# A helical minibinder against a virulence-protein E N-terminal domain-containing protein

The target is a virulence-protein E N-terminal domain-containing protein from Eubacteriales, or possibly one domain of it: MELKIAYGDSRLSKRWINKKTTFDELCERFKVTRRTTETVAEYKRFTKDRRDAAKDVGGYVLGHLKGGRRKKDTVESRSGITLDADHAGSNFIDTVEMLFPHKCVIYSTHSHTPEEPRLRMVIPLAREVSPDEYAAVSRLVAEVIGMDFFDDSTYEPERLMYWPSTPSDGEYIFKEIDGAILDPDAYLSKLSDWHDCSLWPTSSRQSEVIQRSIRQQQDPL

The starting design is a 63-residue minibinder with two helices: NKEREKELEQEFARKRKILFQEYEEALKKATSKEEAKKLYKEFIKKFRAARKEFVKQLKKIEQ

Predicted complex (target, then binder):
């Protein structure tokens, strides 16, 4: 099964290159992490700018981009879902195996430690989706597993995903999970109108922010 | 094939529900953290076996 992908040399790239791959080729690439020179302890002491530079081994969008640019309005299509589980805890992989019946792969990200797991989930789709379809279907998938596991901004169609990288002494996790190829139509049909973003699932963190904003509009202090 | 895959997913979901209910009932009787950890490990093992069977049946449809 062929997957559209776009490569960039860094988070700062203004030239993203559309390519094609397969899920098996991606899994082979995800088996290997790039070891950087700093230790986990040193990385934690870095400023944000240094952390961003250290983890930036280049990246991808699992889809195609218009005009080589990675912006909100330049995503042509997505061929797979990428979800950052920044709140994974110790049971995330078990939870995926129990609740999520579809083929995917999970790899640890640069900030991952056994004490504070940080994992990325990659899910091939049976068909490409538009950016608007992606925003809806990625949230519906996250809801199946548990919305609170995931970074609240992970559903953006243009979101950069770094290739695997790990501090010199850090742990790297790679797990391939077999299952049915996810059909986006089966997920989108769960909503009465998937174009209505008010129907999309949200995390408890995000829901609280929204409710606070509504209360302030109705009863400002 | 889509209809058959949906039936297999529903069967997996029913088995998941039964296993979770059994785990919850056993956990109510647990008297220590060690016993609770053992119950969780047994529960996960049963889920993995159920998923393995589900994937096996999916591959038969694809043939």
């Amino acid at each position: 099964m062929e997957l559209k992908i776009a490569y960039g040399d860094s988070r700062l790239s203004k030239r993203w290159i559309n390519k094609k791959t397969t899920f098996d080729e991606l899994c082979e690439r995800f088996k290997v992490t790039r070891r950087t020179t700093e230790t986990v302890a040193e990385y934690k002491r870095f400023t944000k700018d240094r952390r961003d530079a250290a983890k930036d081994v280049g990246g991808y969008v699992l889809g195609h981009l218009k005009g080589g640019r990675r912006k909100k309005d330049t995503v042509e299509s997505r061929s797979g879902i990428t979800l950052d589980a920044d709140h994974a805890g110790s049971n995330f992989i078990d939870t995926v195996e129990m609740l999520f019946p579809h083929k995917c792969v999970i790899y640890s990200t640069h900030s991952h430690t056994p004490e504070e797991p940080r994992l990325r989930m990659v899910i091939p789709l049976a068909r490409e989706v538009s950016p608007d379809e992606y925003a809806a279907v990625s949230r519906l998938v996250a809801e199946v597993i548990g919305m609170d596991f995931f970074d609240d901004s992970t559903y953006e169609p243009e979101r950069l995903m770094y290739w695997p990288s790990t501090p010199s002494d850090g742990e790297y996790i790679f797990k391939e999970i077999d299952g049915a190829i996810l059909d986006p139509d089966a997920y989108l049909s769960k909503l009465s109108d998937w174009h209505d973003c008010s129907l999309w699932p949200t995390s408890s963190r995000q829901s609280e922010v929204i409710q606070r904003s509504i209360r302030q509009q109705q009863d400002p202090l | 094939n889509k209809e058959r895959e949906k039936e297999l997913e529903q069967e997996f979901a029913r088995k998941r529900k039964i296993l979770f209910q059994e785990y919850e009932e056993a956990l109510k009787k647990a008297t220590s953290k060690e016993e609770a950890k053992k119950l969780y490990k047994e529960f996960i093992k049963k889920f993995r076996a159920a998923r393995k069977e589900f994937v096996k049946q999916l591959k038969k449809i694809e043939q």

The starting design covers a target helix bearing Asp94, Glu97, Met98 and Leu99, the following loop at Pro101, and a second loop that includes Asp178 to Ala180. The site mixes exposed nonpolar side chains with acids and accessible backbone, and the binder's second helix makes most of the contacts.

All structures and outcomes here come from computed predictions of the interface, with no affinity measured. Each variant is built on, and compared with, the best design so far, called the reference.

## The second helix at the target's loops

The first variant changes phenylalanine 54 to histidine and glutamate 62 to asparagine. Phe54 rests on the target's Pro101, while Glu62 has no consistent partner. The pair is predicted to impair binding. The binder can no longer be placed reliably, perhaps because histidine is a smaller, more polar cover for proline, though the two substitutions are not separated.

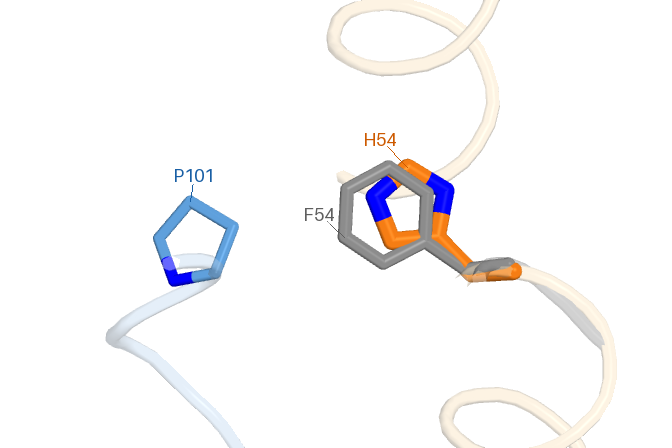
Phenylalanine 54 to histidine near target Pro101, overlaid on the reference pose, with the old side chain gray, the new one orange and the target blue. Dashes in these pictures mark polar contacts in a single prediction; the text counts only contacts that most of the models share.

Changing phenylalanine 54 to proline replaces the same ring over target Pro101. Predicted affinity decreases. No dependable binding mode emerges; proline probably both removes the aromatic surface and disturbs the helix.

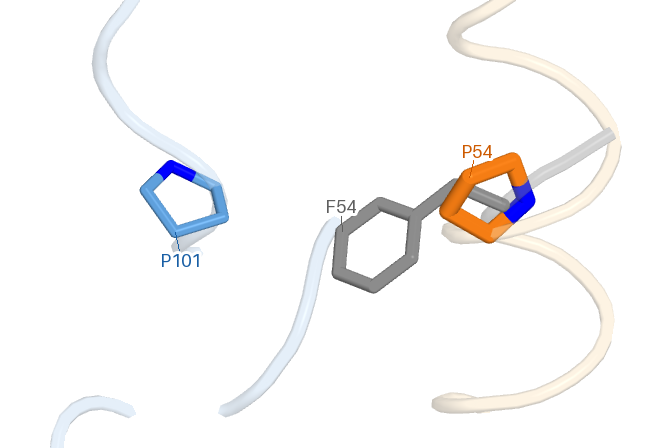
Phenylalanine 54 to proline beside target Pro101, overlaid on the reference pose.

Next come phenylalanine 47 to arginine and arginine 51 to glutamine. Phe47 lies against target Met98, and Arg51 hydrogen bonds to the target backbone at Glu97, Phe100 and Asp178. This variant is expected to be a weaker binder. Its placement is uncertain, and either a charge beside methionine or the loss of arginine's reach could be responsible.

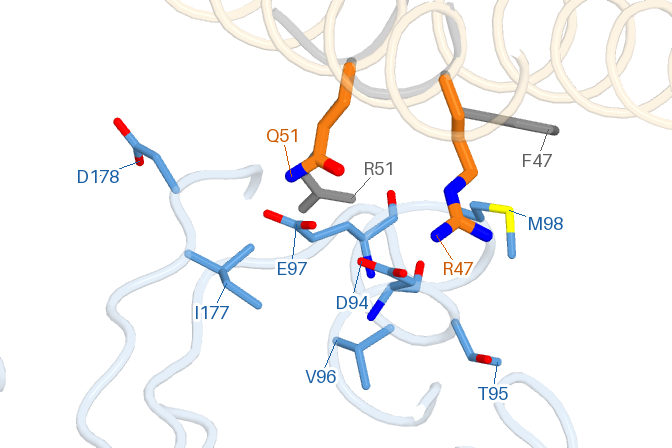
Phenylalanine 47 to arginine and arginine 51 to glutamine on the reference pose, near target Asp94, Glu97, Met98 and Asp178.

The single substitution of arginine 51 to leucine replaces a residue that, besides making those backbone bonds, leans on target Glu97 and Pro101. The modelled interface deteriorates. The complex is poorly defined, plausibly because leucine has no side-chain donors to link the carbonyls of separate target segments.

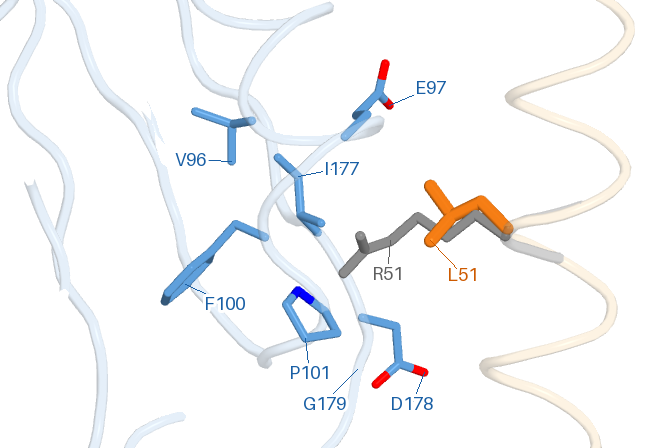
Arginine 51 to leucine on the reference pose, among target Glu97, Phe100, Pro101 and Asp178.

## Both helices around the target's Pro101

On the first helix, phenylalanine 12 to valine shortens a side chain that only grazes target Glu97, Met98 and Pro101. The change is predicted to diminish binding. There is no trustworthy pose to inspect, but the ring may brace neighbouring binder residues, and valine is a relatively poor helix former.

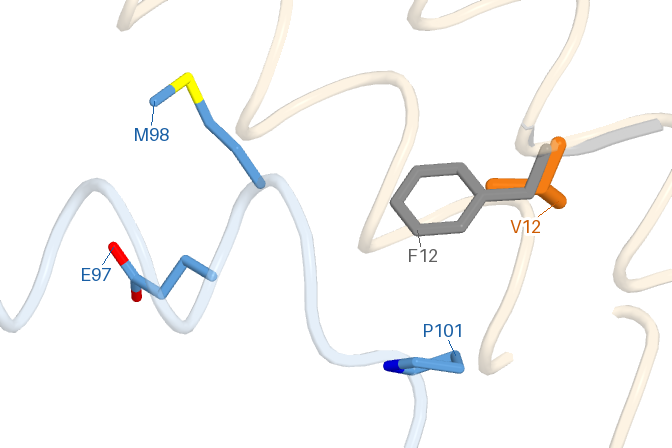
Phenylalanine 12 to valine on the reference pose, with target Glu97, Met98 and Pro101.

Glutamate 9 to methionine alters a residue in marginal contact with target Pro101, His102 and Ala180. Predicted affinity falls. The variant finds no convincing orientation, which suggests that merely replacing this charge with a nonpolar chain is not enough.

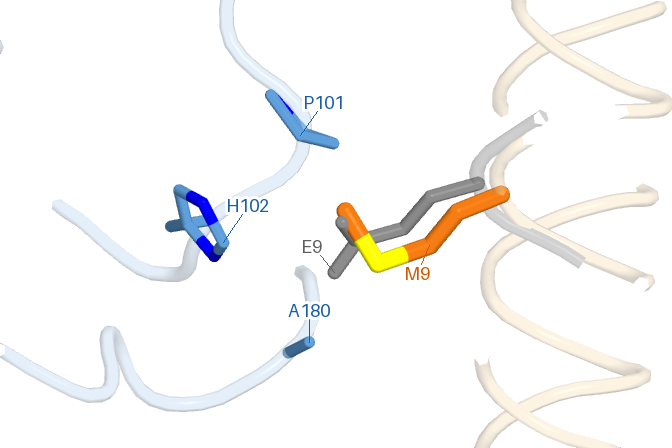
Glutamate 9 to methionine on the reference pose, facing target Pro101, His102 and Ala180.

Another variant combines glutamate 9 to valine, phenylalanine 43 to tyrosine and isoleucine 44 to threonine. Glu9 skims the target's loops, Phe43 meets its Met98, and Ile44 meets its Asp94 and Met98. Together they are predicted to impair binding. The docking is unreliable; new hydroxyls near the methionine may be costly, but no single substitution can be blamed from this result.

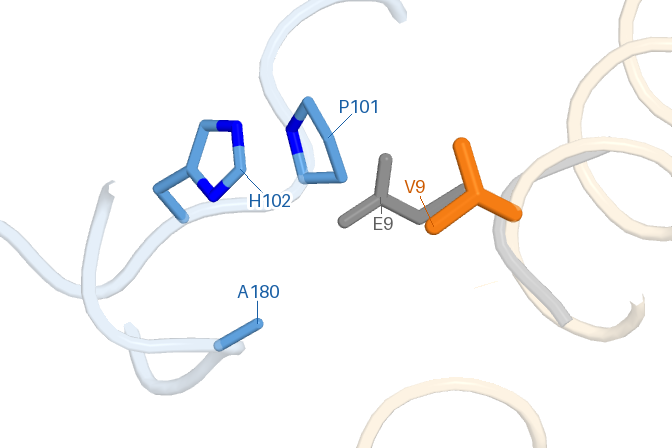
Glutamate 9 to valine on the reference pose, near target Pro101, His102 and Ala180.

Phenylalanine 54 to tyrosine adds a hydroxyl to the ring covering target Pro101. The modelled interface improves, and this variant replaces the starting design as the reference. Tyr54 keeps the packing and hydrogen bonds to the proline's backbone. Unlike histidine or proline, it appears to preserve the full aromatic surface while adding a polar anchor.

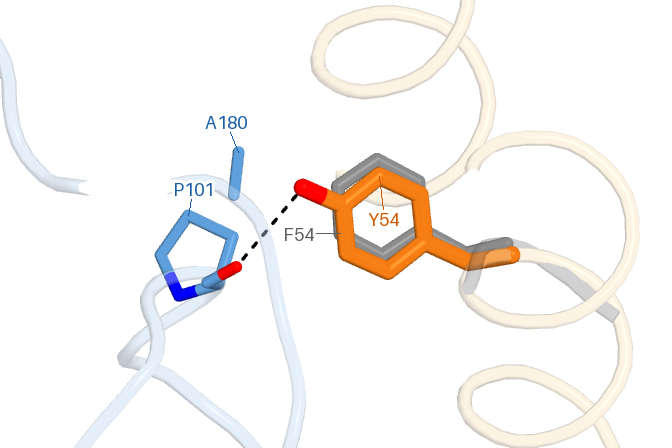
Phenylalanine 54 to tyrosine, with target Pro101 and Ala180.

With Tyr54 in place, the next substitution is glutamate 9 to isoleucine, at a position now just brushing target His102 and Ala180. Predicted affinity increases greatly, and Ile9 is carried forward. It packs against target Pro101 and Ala180, and binder Tyr54 gains a hydrogen bond to the Ala180 backbone, although binder Tyr40 loses its bond to target Asp94. Shape probably matters, with isoleucine fitting where flexible methionine does not; the smaller valine appears only alongside other changes.

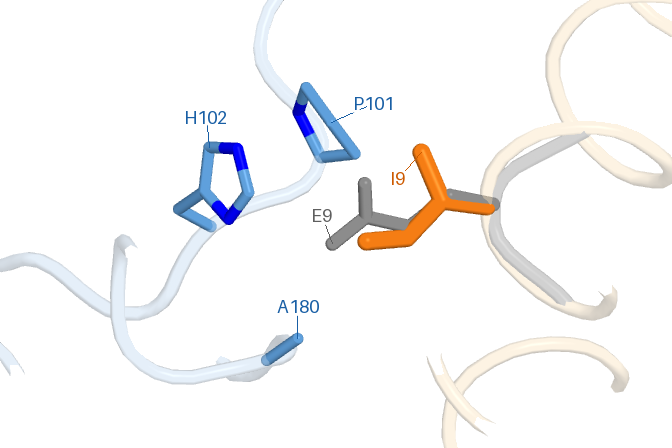
Glutamate 9 to isoleucine near target Pro101, His102 and Ala180, with the earlier binder overlaid on the new pose.

## The target's acids and its Met98 patch

Lysine 59 to histidine replaces the binder's salt-bridge partner for target Asp178. Predicted affinity is essentially unchanged, so the reference keeps lysine. His59 hydrogen bonds to the same aspartate, apparently an even exchange.

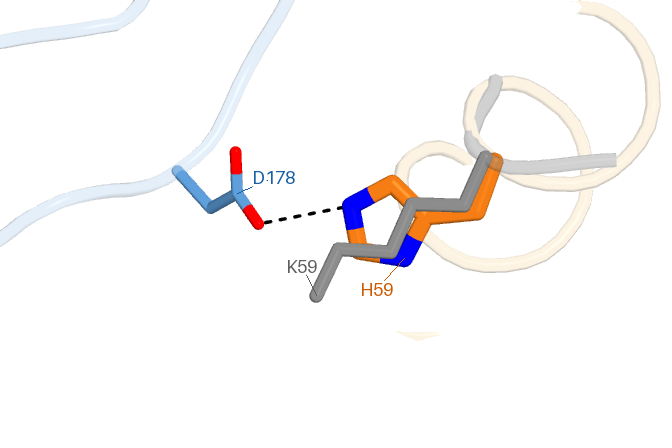
Lysine 59 to histidine beside target Asp178.

Phenylalanine 43 to tyrosine now comes alone, modifying a ring that lies on target Met98. This variant is expected to be a much weaker binder. Tyr43 still touches the methionine, so the contacts do not explain the loss. The hydroxyl may be crowded, or buried without a partner.

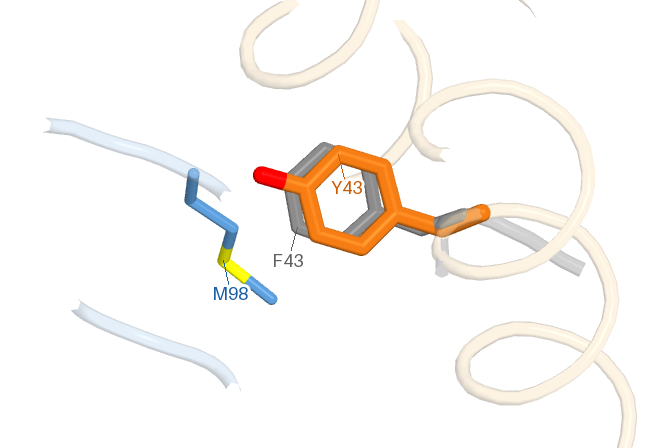
Phenylalanine 43 to tyrosine next to target Met98.

A combined variant takes arginine 16 to leucine, phenylalanine 20 to proline and arginine 48 to lysine. In the reference, Arg16 touches target Leu99, Phe20 spans target Leu99, Gln206, Val209 and Ile210, and Arg48 forms salt bridges with target Asp94 and Glu97. The modelled interface deteriorates sharply. Leu16 reaches target Met98 and Leu99, but Pro20 and Lys48 hold no lasting contact. Binder Ile9 and Tyr54 gain some packing, while Arg51 leaves target Pro101 and Lys59 loses its salt bridge. A proline within the helix and the lost charge pairs are both plausible causes.

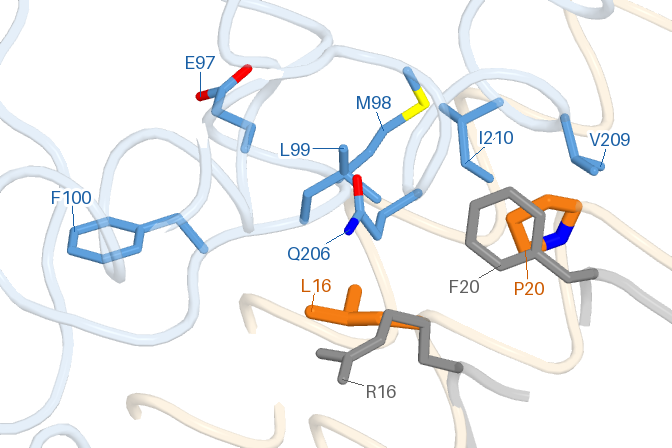
Arginine 16 to leucine and phenylalanine 20 to proline, near target Met98, Leu99, Gln206, Val209 and Ile210.

The next variant changes phenylalanine 20 to isoleucine, phenylalanine 43 to leucine and phenylalanine 47 to isoleucine. Phe20 covers target Leu99 and the helix around Val209, and the other two rings sit on target Met98. The set is predicted to improve binding and enters the reference. The binder shifts, all three new side chains meet Met98, and its Tyr54 picks up target Gly179. Smaller aliphatic groups may nest better around the methionine while staying nonpolar, though the credit belongs to the set.

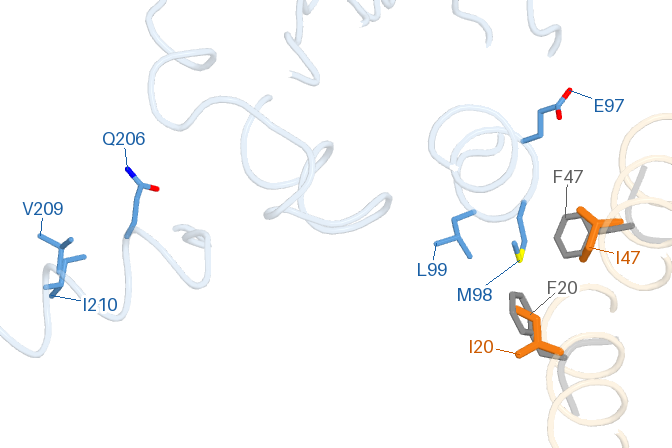
Phenylalanine 20 to isoleucine and phenylalanine 47 to isoleucine, with target residues including Met98, Leu99 and Val209.

## The rim and the polar contacts

Near the binder's amino terminus, glutamate 5 to valine changes a residue resting on target Ala180. The modelled interface is about as good as before, and the reference stands. Val5 makes only glancing contact with the alanine, so this packing probably contributes little.

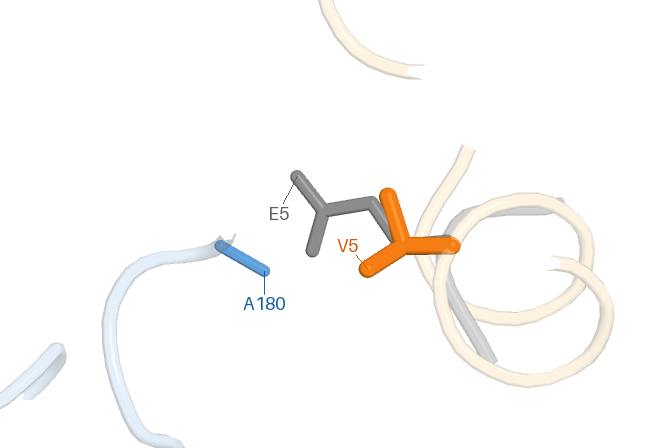
Glutamate 5 to valine beside target Ala180.

Lysine 60 to arginine affects a position with no regular partner on the target. Predicted affinity holds level, and the substitution is not kept. Arginine likewise stays clear of the target, as might be expected for a conservative swap outside the interface.

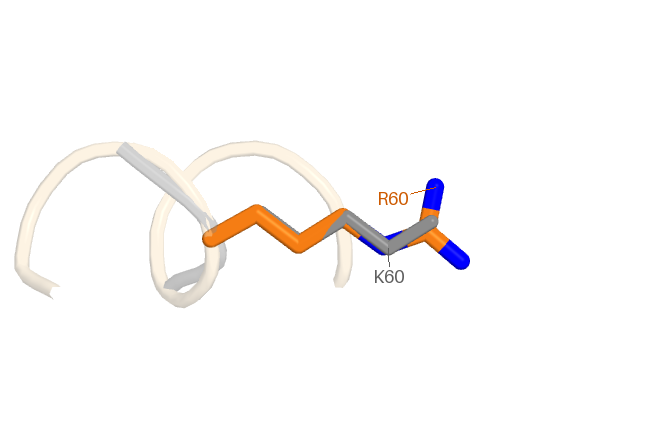
Lysine 60 to arginine, with no target residue near enough to draw.

Lysine 59 to histidine returns on the current reference, where the lysine still pairs with target Asp178. The variant is expected to bind about equally well and is set aside. Once more, a hydrogen bond to the aspartate seems to stand in for the salt bridge.

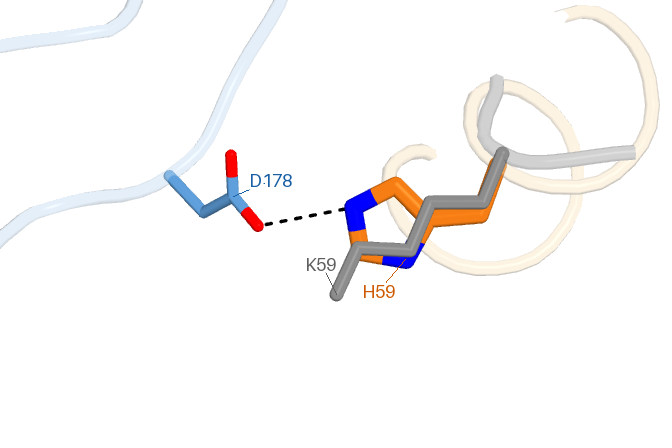
Lysine 59 to histidine, shown with target Asp178.

Phenylalanine 12 to tyrosine, arginine 48 to valine and leucine 58 to tyrosine arrive together. Phe12 now sits on target Pro101, Arg48 pairs with target Asp94 and Glu97, and Leu58 covers target Gly179 and Ala180. The combination is predicted to diminish binding severely. No credible complex remains. Valine cannot make the salt bridges and either tyrosine might crowd a target loop, but their shares of the loss are unknown.

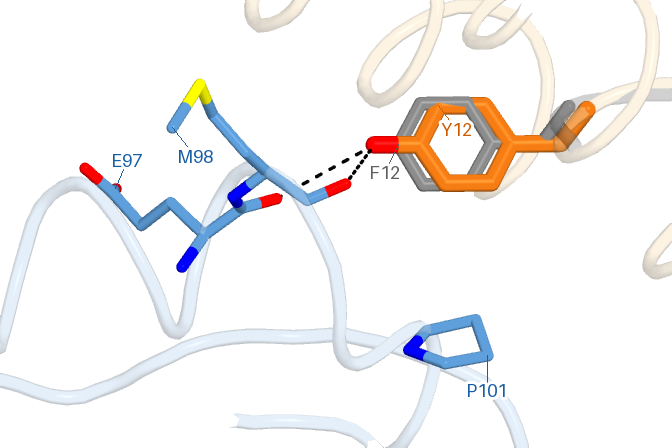
Phenylalanine 12 to tyrosine, with target Glu97, Met98 and Pro101.

Glutamate 42 to aspartate is paired with lysine 59 to histidine. Glu42 makes no persistent target contact, whereas Lys59 has its salt bridge to target Asp178. The pair is predicted to boost binding, and both are kept. His59 hydrogen bonds to Asp178 and the pose shifts, bringing binder Arg16 and Ile20 against target Gln206, with a hydrogen bond from the arginine. Since His59 alone is neutral, Asp42 or the combination presumably matters, but Asp42 has no steady contact to explain how.

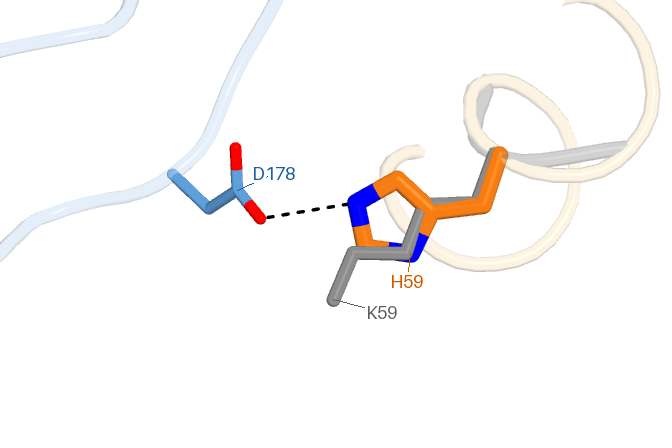
Lysine 59 to histidine at target Asp178, with the earlier binder overlaid on the new pose.

## The whole interface

That variant is the best overall and is expected to be a far stronger binder than the start: NKEREKELIQEFARKRKILIQEYEEALKKATSKEEAKKLYKDLIKKIRAARKEYVKQLHKIEQ

It carries Ile9, Ile20, Asp42, Leu43, Ile47, Tyr54 and His59. Its confidently predicted interface also runs along the target helix from Arg205 to Gln217. There binder Tyr23 hydrogen bonds to target Ser213, binder Glu24 pairs with target Arg205 and Arg212, and binder Lys37 and Tyr40 lie against target Gln217.

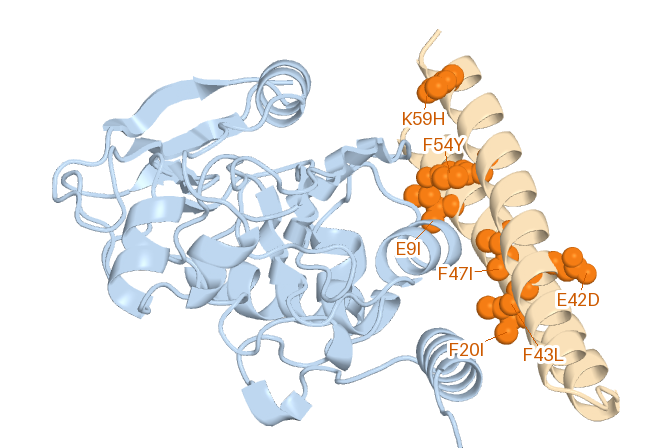
The final complex, with the target pale blue, the binder pale orange and side chains that differ from the start as orange spheres.

At the target's Pro101 and Ala180, the predictions favor close nonpolar packing supported by backbone hydrogen bonds. The clearest evidence is for isoleucine at binder position 9 and tyrosine at 54, with phenylalanine retained at 12 and arginine at 51. Around target Met98 they favor a nonpolar surface, with Ile20, Leu43 and Ile47 supported as a group and Ile44 retained. Keeping binder Arg48 opposite the target's Asp94 and Glu97, and binder Leu58 over its Gly179, also looks preferable, though that rests on combined substitutions. Position 59 accepts lysine or histidine opposite target Asp178, and the changes at 5 and 60 make little difference.

The predictions disfavor methionine at binder position 9, valine at 12, tyrosine at 43 and leucine at 51, as well as variants that put proline in a helix or add polar groups to the second helix where it covers the target's Met98.